# Reading the interface between MobC and a helical minibinder

The target is MobC, a bacterial mobilization protein from Chromatiaceae; the sequence here may be just one domain of it. Its site is mostly helical, with leucines and isoleucines lying among arginines and other polar residues. A 64-residue minibinder meets it with two helices.

Target sequence: MASPRICLRIPERLCRLIDARRGGTTLSAWLRDAASHRVTSEVGLGHELIASLAEHNRQLRGLGINLNQLAHAANEGRPVAVNQKMLADIRASLRETRTLLAEIKERLPE

Starting binder: DDDDDDEELKETLEELIEVVKYLPEIAKEIIEKNGGSPPLIRLLQGMLFFVLKIFFILVASKYQ

Predicted complex (target, then binder):
């Protein structure tokens, strides 16, 4: 499905402010990002919660990468051992996951 | 003592299962209540993917 095109006029002062802030991105890219952030904020979650979700996902990805070697060992029939520190890290990550999901649910409409 | 790997692993797996079941329910609510947000849905999908990866690795550890 082709995305719609829109045209709009931007007041000169606002355009200058955007130009000062967009760096190497295009005006169109900057505006699309801003619109996306506005829509996300309007669902009641706010930028802070979205940033926390993104950071937590980076942490989960890192934990999963550290465990990939164990997965390869299991597939090759070698022993797999998950030590106590690794279990503690996983459980802490799960508790944070549950906390973030509860915050999302609390902030959803109704 | 409480260093028994089987008990800690079992508790961890149960917590993982709870999260795996809850994540799609939250995603469904987001879509139904405000039409969804592609960046937010993508974050939840990533979260589910890595939680599932951790789950399967721990299952392999328990039942090797």
């Amino acid at each position: 499905m082709a995305s719609p095109r829109i045209c709009l006029r931007i007041p000169e002062r606002l355009c200058r402010l955007i130009d000062a802030r967009r760096g190497g991105t295009t005006l169109s890219a900057w505006l699309r990002d801003a619109a996306s952030h506005r829509v996300t904020s309007e669902v009641g979650l706010g930028h802070e919660l979205i940033a926390s979700l993104a950071e937590h996902n980076r942490q989960l990805r890192g934990l999963g990468i550290n465990l990939n070697q164990l997965a390869h060992a299991a597939n090759e029939g070698r022993p797999v051992a998950v030590n106590q520190k690794m279990l503690a890290d996983i459980r802490a990550s799960l508790r944070e996951t549950r906390t973030l999901l509860a915050e999302i649910k609390e902030r959803l409409p109704e | 003592d409480d260093d028994d790997d089987d008990e800690e692993l079992k508790e961890t797996l149960e917590e993982l299962i709870e999260v795996v079941k809850y994540l799609p329910e939250i995603a469904k609510e987001i879509i139904e209540k405000n039409g969804g947000s592609p960046p937010l849905i993508r974050l939840l999908q990533g979260m589910l993917f890595f939680v599932l990866k951790i789950f399967f690795i721990l299952v392999a550890s328990k039942y090797q």

All structures here are computed, and every gain, loss or tie is likewise an estimate rather than a measurement. Each mutant carries one or two replacements in the binder and is compared with the reference, the best design so far, which at first is the starting binder.

## The polar contacts of helix 1

What does Y22E, in helix 1, do to binding?

Prediction: The mutant binds about as tightly as the reference, which stays in place. The tyrosine lies against target L101 and K105, whereas the glutamate forms a salt bridge with target R98. Binder E29 also loses its bridge to K105, so gains and losses may cancel.

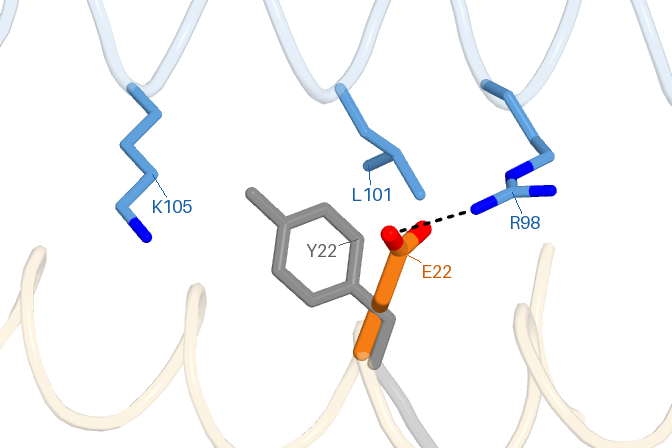
Y22E beside target R98, L101 and K105, with the old side chain gray, the new one orange and target residues blue. The close-ups each come from a single predicted structure, whose polar contacts are dashed; the text goes by what most predictions agree on, which may be fewer bonds.

How does E11W, earlier in the same helix, fare?

Prediction: It binds more weakly and is set aside. Tryptophan rests against target R91 but cannot pair with its charge as glutamate does. Binder E15 loses its own bridge to R91, suggesting that the bulky ring disturbs its surroundings.

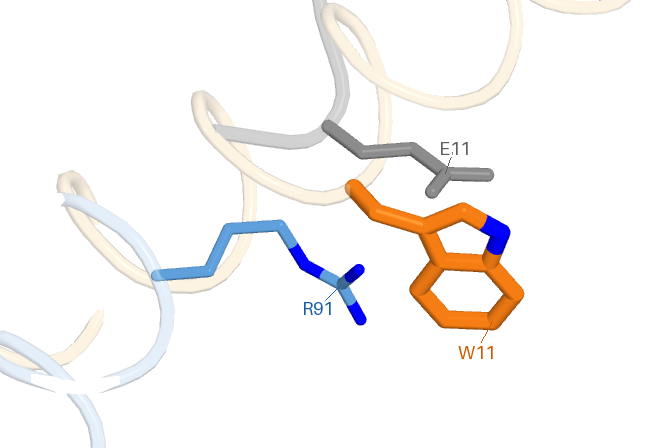
E11W with target R91.

What about D5E, near the binder's N-terminus?

Prediction: Binding is essentially unchanged, and so is the reference. Aspartate hydrogen-bonds to target Q84, while the longer glutamate only grazes Q84 and L87. That peripheral bond seems to contribute little.

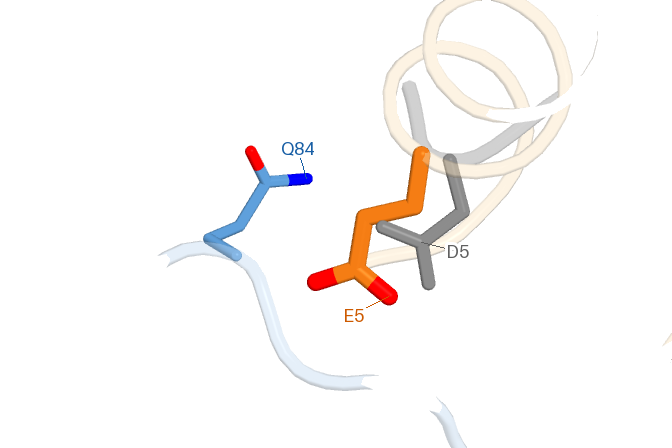
D5E with target Q84.

## The arginine patch and the end of helix 2

What happens when E18Q in helix 1 joins S61N in helix 2?

Prediction: The pair binds more weakly. Glutamine still touches target R98 but lacks the charge for a salt bridge, and binder E15 switches from target R91 to R98. Position 61 trades contact with target V80 for contact with V82, including a backbone hydrogen bond. Neither replacement can be singled out, and neither is kept.

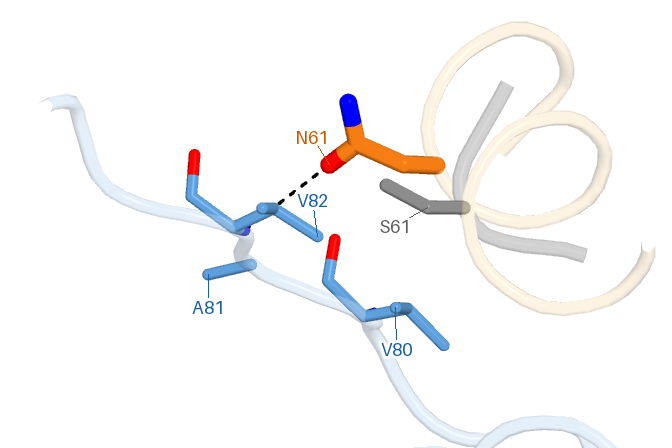
S61N with target V80, A81 and V82.

How do L16E and L58M, one in each helix, act together?

Prediction: Much weaker binding rules this mutant out. Binder L16 leaves target L94 behind and, as glutamate, pairs with R91, which loses its bridges to binder E11 and E15. At position 58, leucine fits against target V82 and I90, while methionine only brushes I90. Lost hydrophobic packing is a plausible cause at either position.

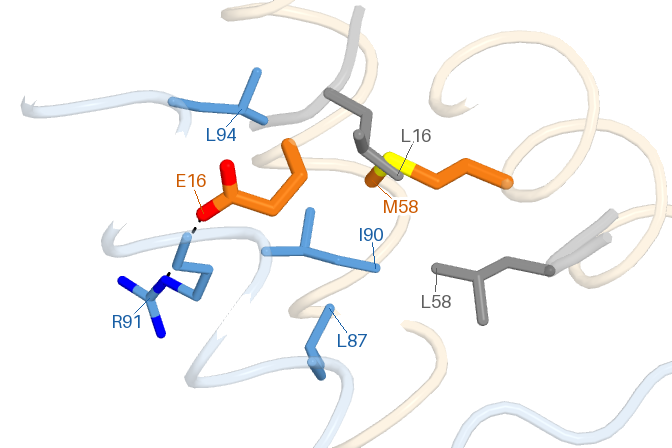
L16E and L58M with target L87, I90, R91 and L94, the old binder laid onto the new pose.

What is the effect of Q64V, the binder's last residue?

Prediction: This mutant binds more weakly and is dropped. Glutamine touches target P79 and V80 and hydrogen-bonds to the V80 backbone. Valine, short and nonpolar, keeps only P79. The looser hold on this loop may explain the decline, though binder E15 also loses its bridge to target R91.

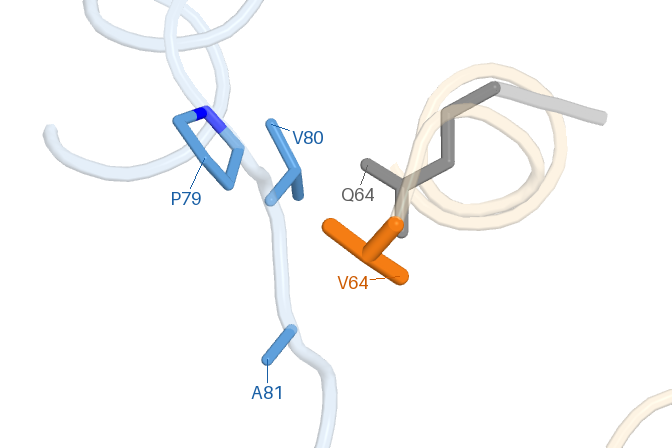
Q64V with target P79, V80 and A81, the old binder laid onto the new pose.

Back in helix 1, what does E15Y do?

Prediction: It binds more weakly, so glutamate stays. Tyrosine spreads over target R91, L94 and R95 and hydrogen-bonds to R95, but gives up the salt bridge with R91. Among these arginines, a negative charge appears to be worth more than broader contact.

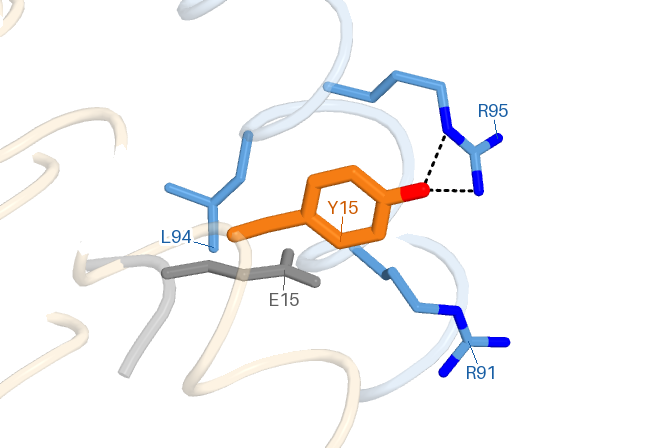
E15Y with target R91, L94 and R95.

And if E15Y comes with I57W in helix 2?

Prediction: The mutant binds much more weakly and is discarded. Its position on the target is too uncertain to read new contacts. Since E15Y alone costs less, tryptophan probably adds to the damage, perhaps by crowding the space that isoleucine occupies against target L67, L70 and A71.

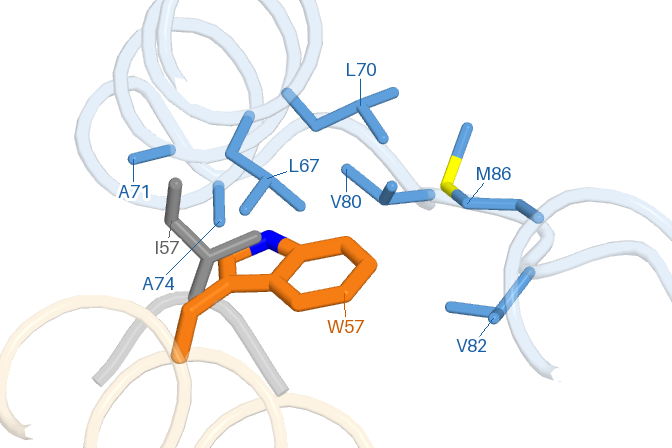
I57W with nearby target residues, including L67, L70 and A71.

How does the combination of E15R and Q64H compare?

Prediction: Binding is weaker, and the reference stands. Arginine touches target L94, but puts a positive charge where glutamate pairs with R91. Histidine barely reaches target P79 and V80 and lacks glutamine's hydrogen bond. Both changes could hurt, and their shares cannot be separated.

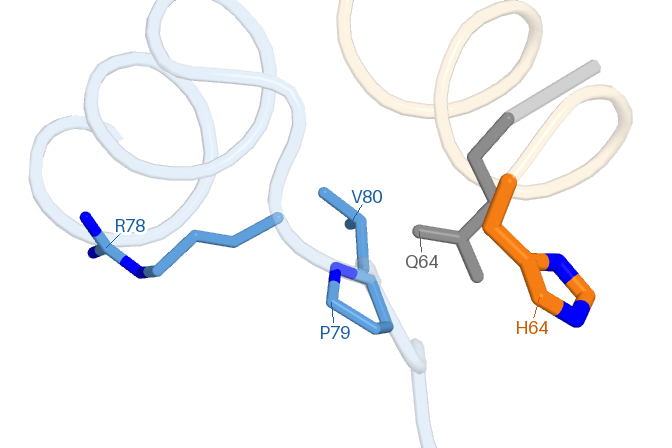
Q64H with target R78, P79 and V80.

## Along helix 1 and across to helix 2

What comes of pairing D5E with K33P, at opposite ends of helix 1?

Prediction: This mutant binds much more weakly and goes no further. Neither new residue holds a lasting contact with the target. D5E alone is neutral, which points to K33P. Lysine lies against target P109 and hydrogen-bonds to its backbone; proline loses both interactions and may also distort the helix.

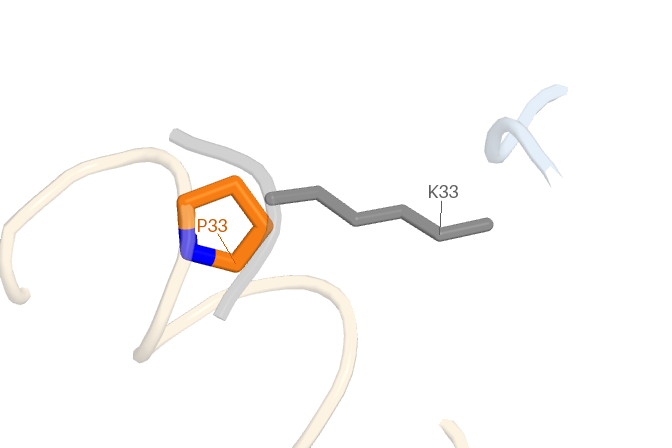
K33P, with the old binder laid onto the new pose and no target residue near enough to draw.

How does the binder respond to I26N in helix 1 plus L44M in helix 2?

Prediction: It binds much more weakly, and both are rejected. In the reference, I26 rests against target K105, while L44 skims target L101 and I104. The mutant has no reliably modelled placement. A polar asparagine may suit this largely nonpolar area poorly, but methionine could contribute too.

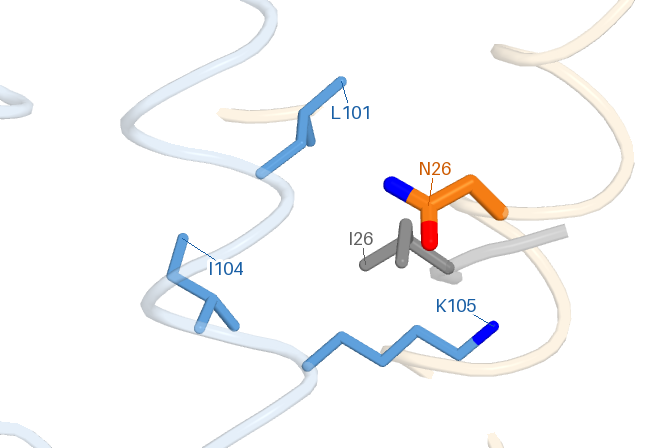
I26N with target L101, I104 and K105.

What does L58A do on its own in helix 2?

Prediction: Binding is much weaker, so leucine stays. No dependable arrangement of the complex emerges. Alanine is probably too short to fill the space against target V82 and I90, suggesting that leucine serves as a hydrophobic anchor.

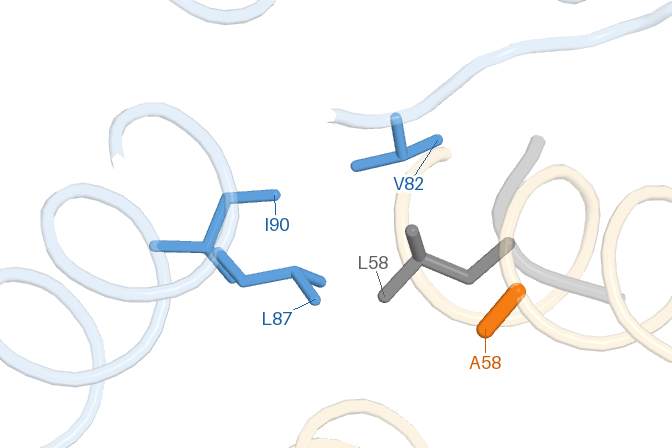
L58A with target V82, L87 and I90.

How does E11D play out in helix 1?

Prediction: The mutant roughly ties with the reference and does not displace it. The shorter aspartate hardly reaches target R91, so this particular salt bridge seems dispensable. The cost of E11W may therefore come from its bulk or from losing the negative charge.

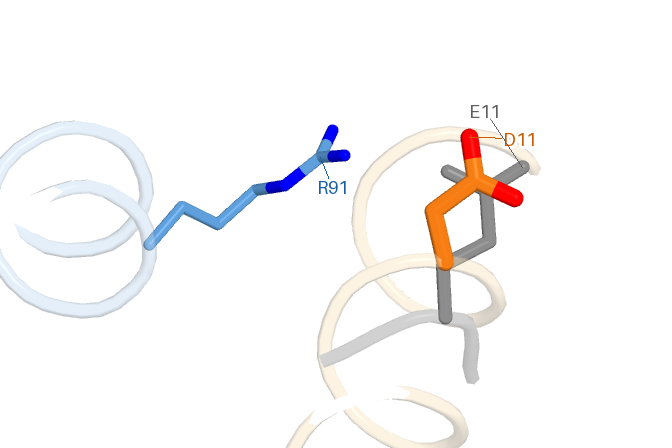
E11D with target R91.

What follows from E29Y, late in helix 1?

Prediction: It binds more weakly and is not kept. Glutamate bridges to target K105 and touches L108; tyrosine contacts L108 and P109 instead. Binder I30 and K33 lose their packing against those same residues. Because Y22E sheds the E29 bridge without penalty, displaced neighbors may matter as much as charge.

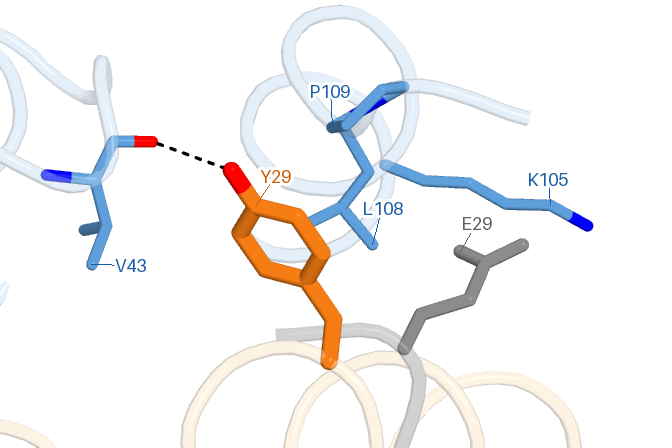
E29Y with target V43, K105, L108 and P109.

How does E15T fare in the middle of that helix?

Prediction: Binding is weaker, leaving the reference unchanged. Threonine touches target L94, R95 and R98 but cannot form the salt bridge to R91. A small neutral residue thus falls short as the large one does, supporting a preference for an acid here.

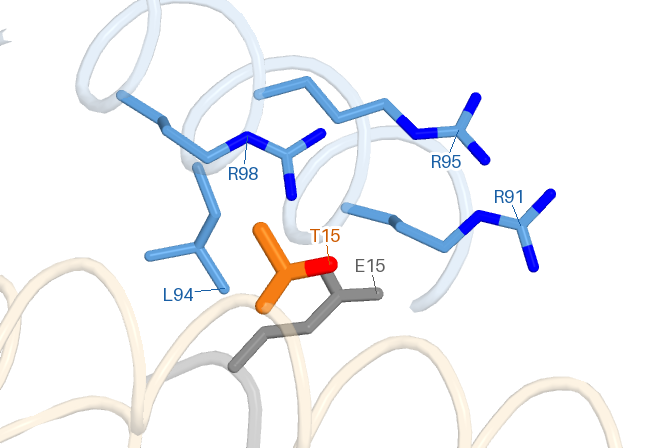
E15T with target R91, L94, R95 and R98.

What do E18D and E29F, both in helix 1, do together?

Prediction: They make the binder bind more weakly and are dropped. Aspartate preserves the bridge to target R98, while phenylalanine keeps contact with target L108 but loses the bridge to K105. The resemblance to E29Y makes the ring the likelier cause, although this mutant does not isolate it.

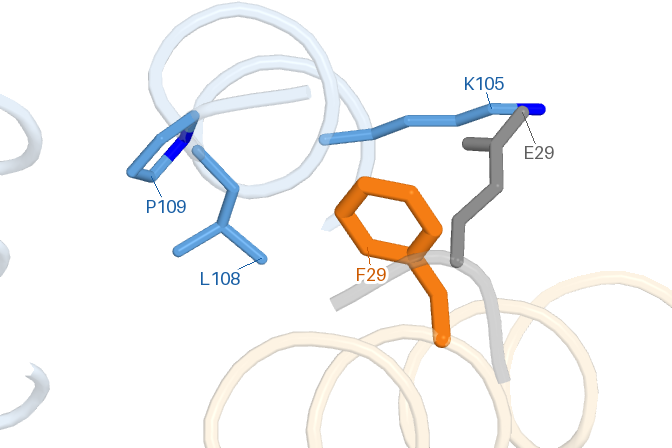
E29F with target K105, L108 and P109.

## The inward faces of the two helices

What happens with I57N in helix 2?

Prediction: The mutant binds more tightly and becomes the reference. Isoleucine contacts target L67, L70 and A71; asparagine keeps L67, adds N68 and hydrogen-bonds to the backbone of target G64. Further along, binder L40 and L43 gain contact with target I50, and L40 with I104. A compact polar side chain may let the helix settle better, where tryptophan seems too large.

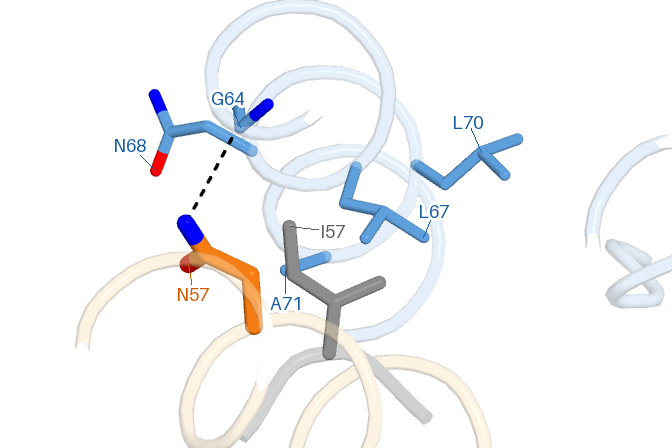
I57N with target G64, L67, N68, L70 and A71.

With I57N in place, what do E11G and L23A in helix 1 do?

Prediction: The pair binds much more weakly and is not carried forward. Glycine all but loses target R91, and alanine scarcely reaches target L101. Binder Y22 also loses L101, and binder N57 its bond to target G64. Thinner packing around L101 and glycine's tendency to loosen helices are both plausible causes.

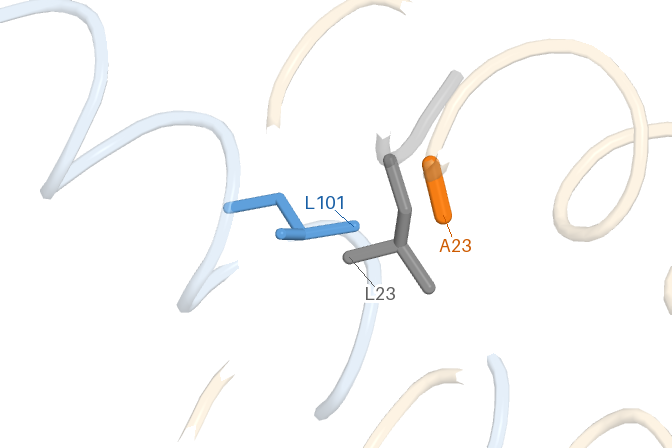
L23A with target L101.

What about L9V with I26V, also in helix 1?

Prediction: This mutant binds more tightly and takes over as the reference. Binder V9 sits against target L87, which leucine only grazes, and binder V26 reaches target L101 as well as K105. Smaller nonpolar side chains may let the helix lie closer, though neither can be credited alone. The bond from binder N57 to target G64 disappears, so it is evidently not essential.

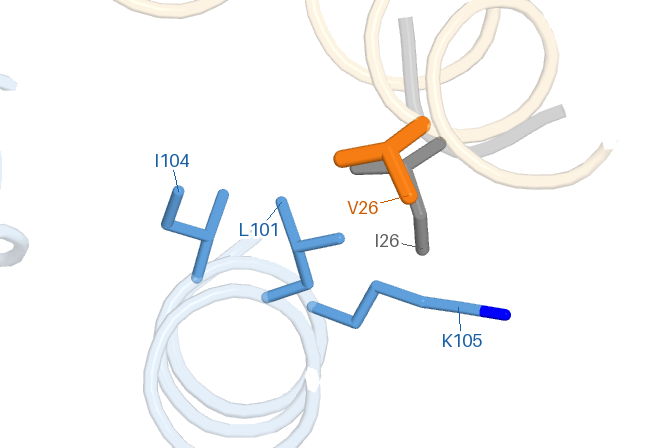
I26V with target L101, I104 and K105.

## What MobC wants from a binder

The best design overall carries L9V, I26V and I57N. It is predicted to bind much more tightly than the starting binder, with a confidently modelled interface.

Final binder: DDDDDDEEVKETLEELIEVVKYLPEVAKEIIEKNGGSPPLIRLLQGMLFFVLKIFFNLVASKYQ

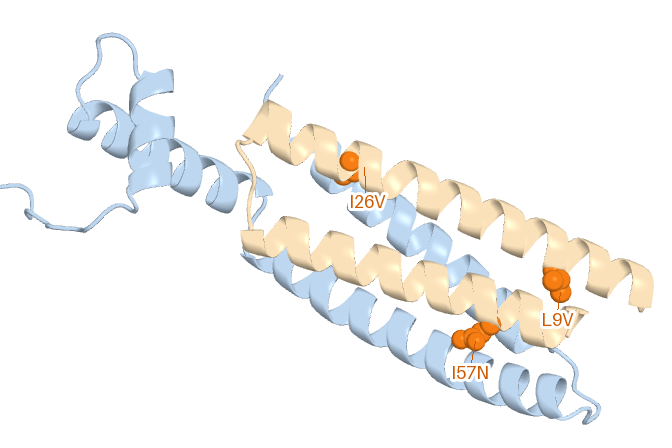
The final complex, with the target pale blue, the binder pale orange and the side chains that differ from the start as orange spheres.

The predictions favor a nonpolar face with carefully sized side chains. The clearest case is binder L58, which finally sits against target L67, V82 and L87. Binder L16 and L23 cover target L94 and L101, and valines at 9 and 26 fit against L87 and L101, though the evidence for these positions comes from paired replacements. Binder L40, L43, F50 and I54 extend the packing along helix 2, but are never varied.

Among polar residues, the predictions favor glutamate at binder position 15 facing target R91, glutamate at 29 near target K105, compact asparagine at 57 beside target L67 and N68, and glutamine at 64. Positions 5 and 11 accept either acid, and 22 tolerates glutamate.

They argue against aromatic rings at binder positions 11, 15, 29 and probably 57, alanine at 58, and proline at 33. More tentatively, they disfavor polar residues at 16 and 26 and trimming 23 to alanine. A new contact does not guarantee tighter predicted binding, so weigh each replacement by what it and its neighbors give up.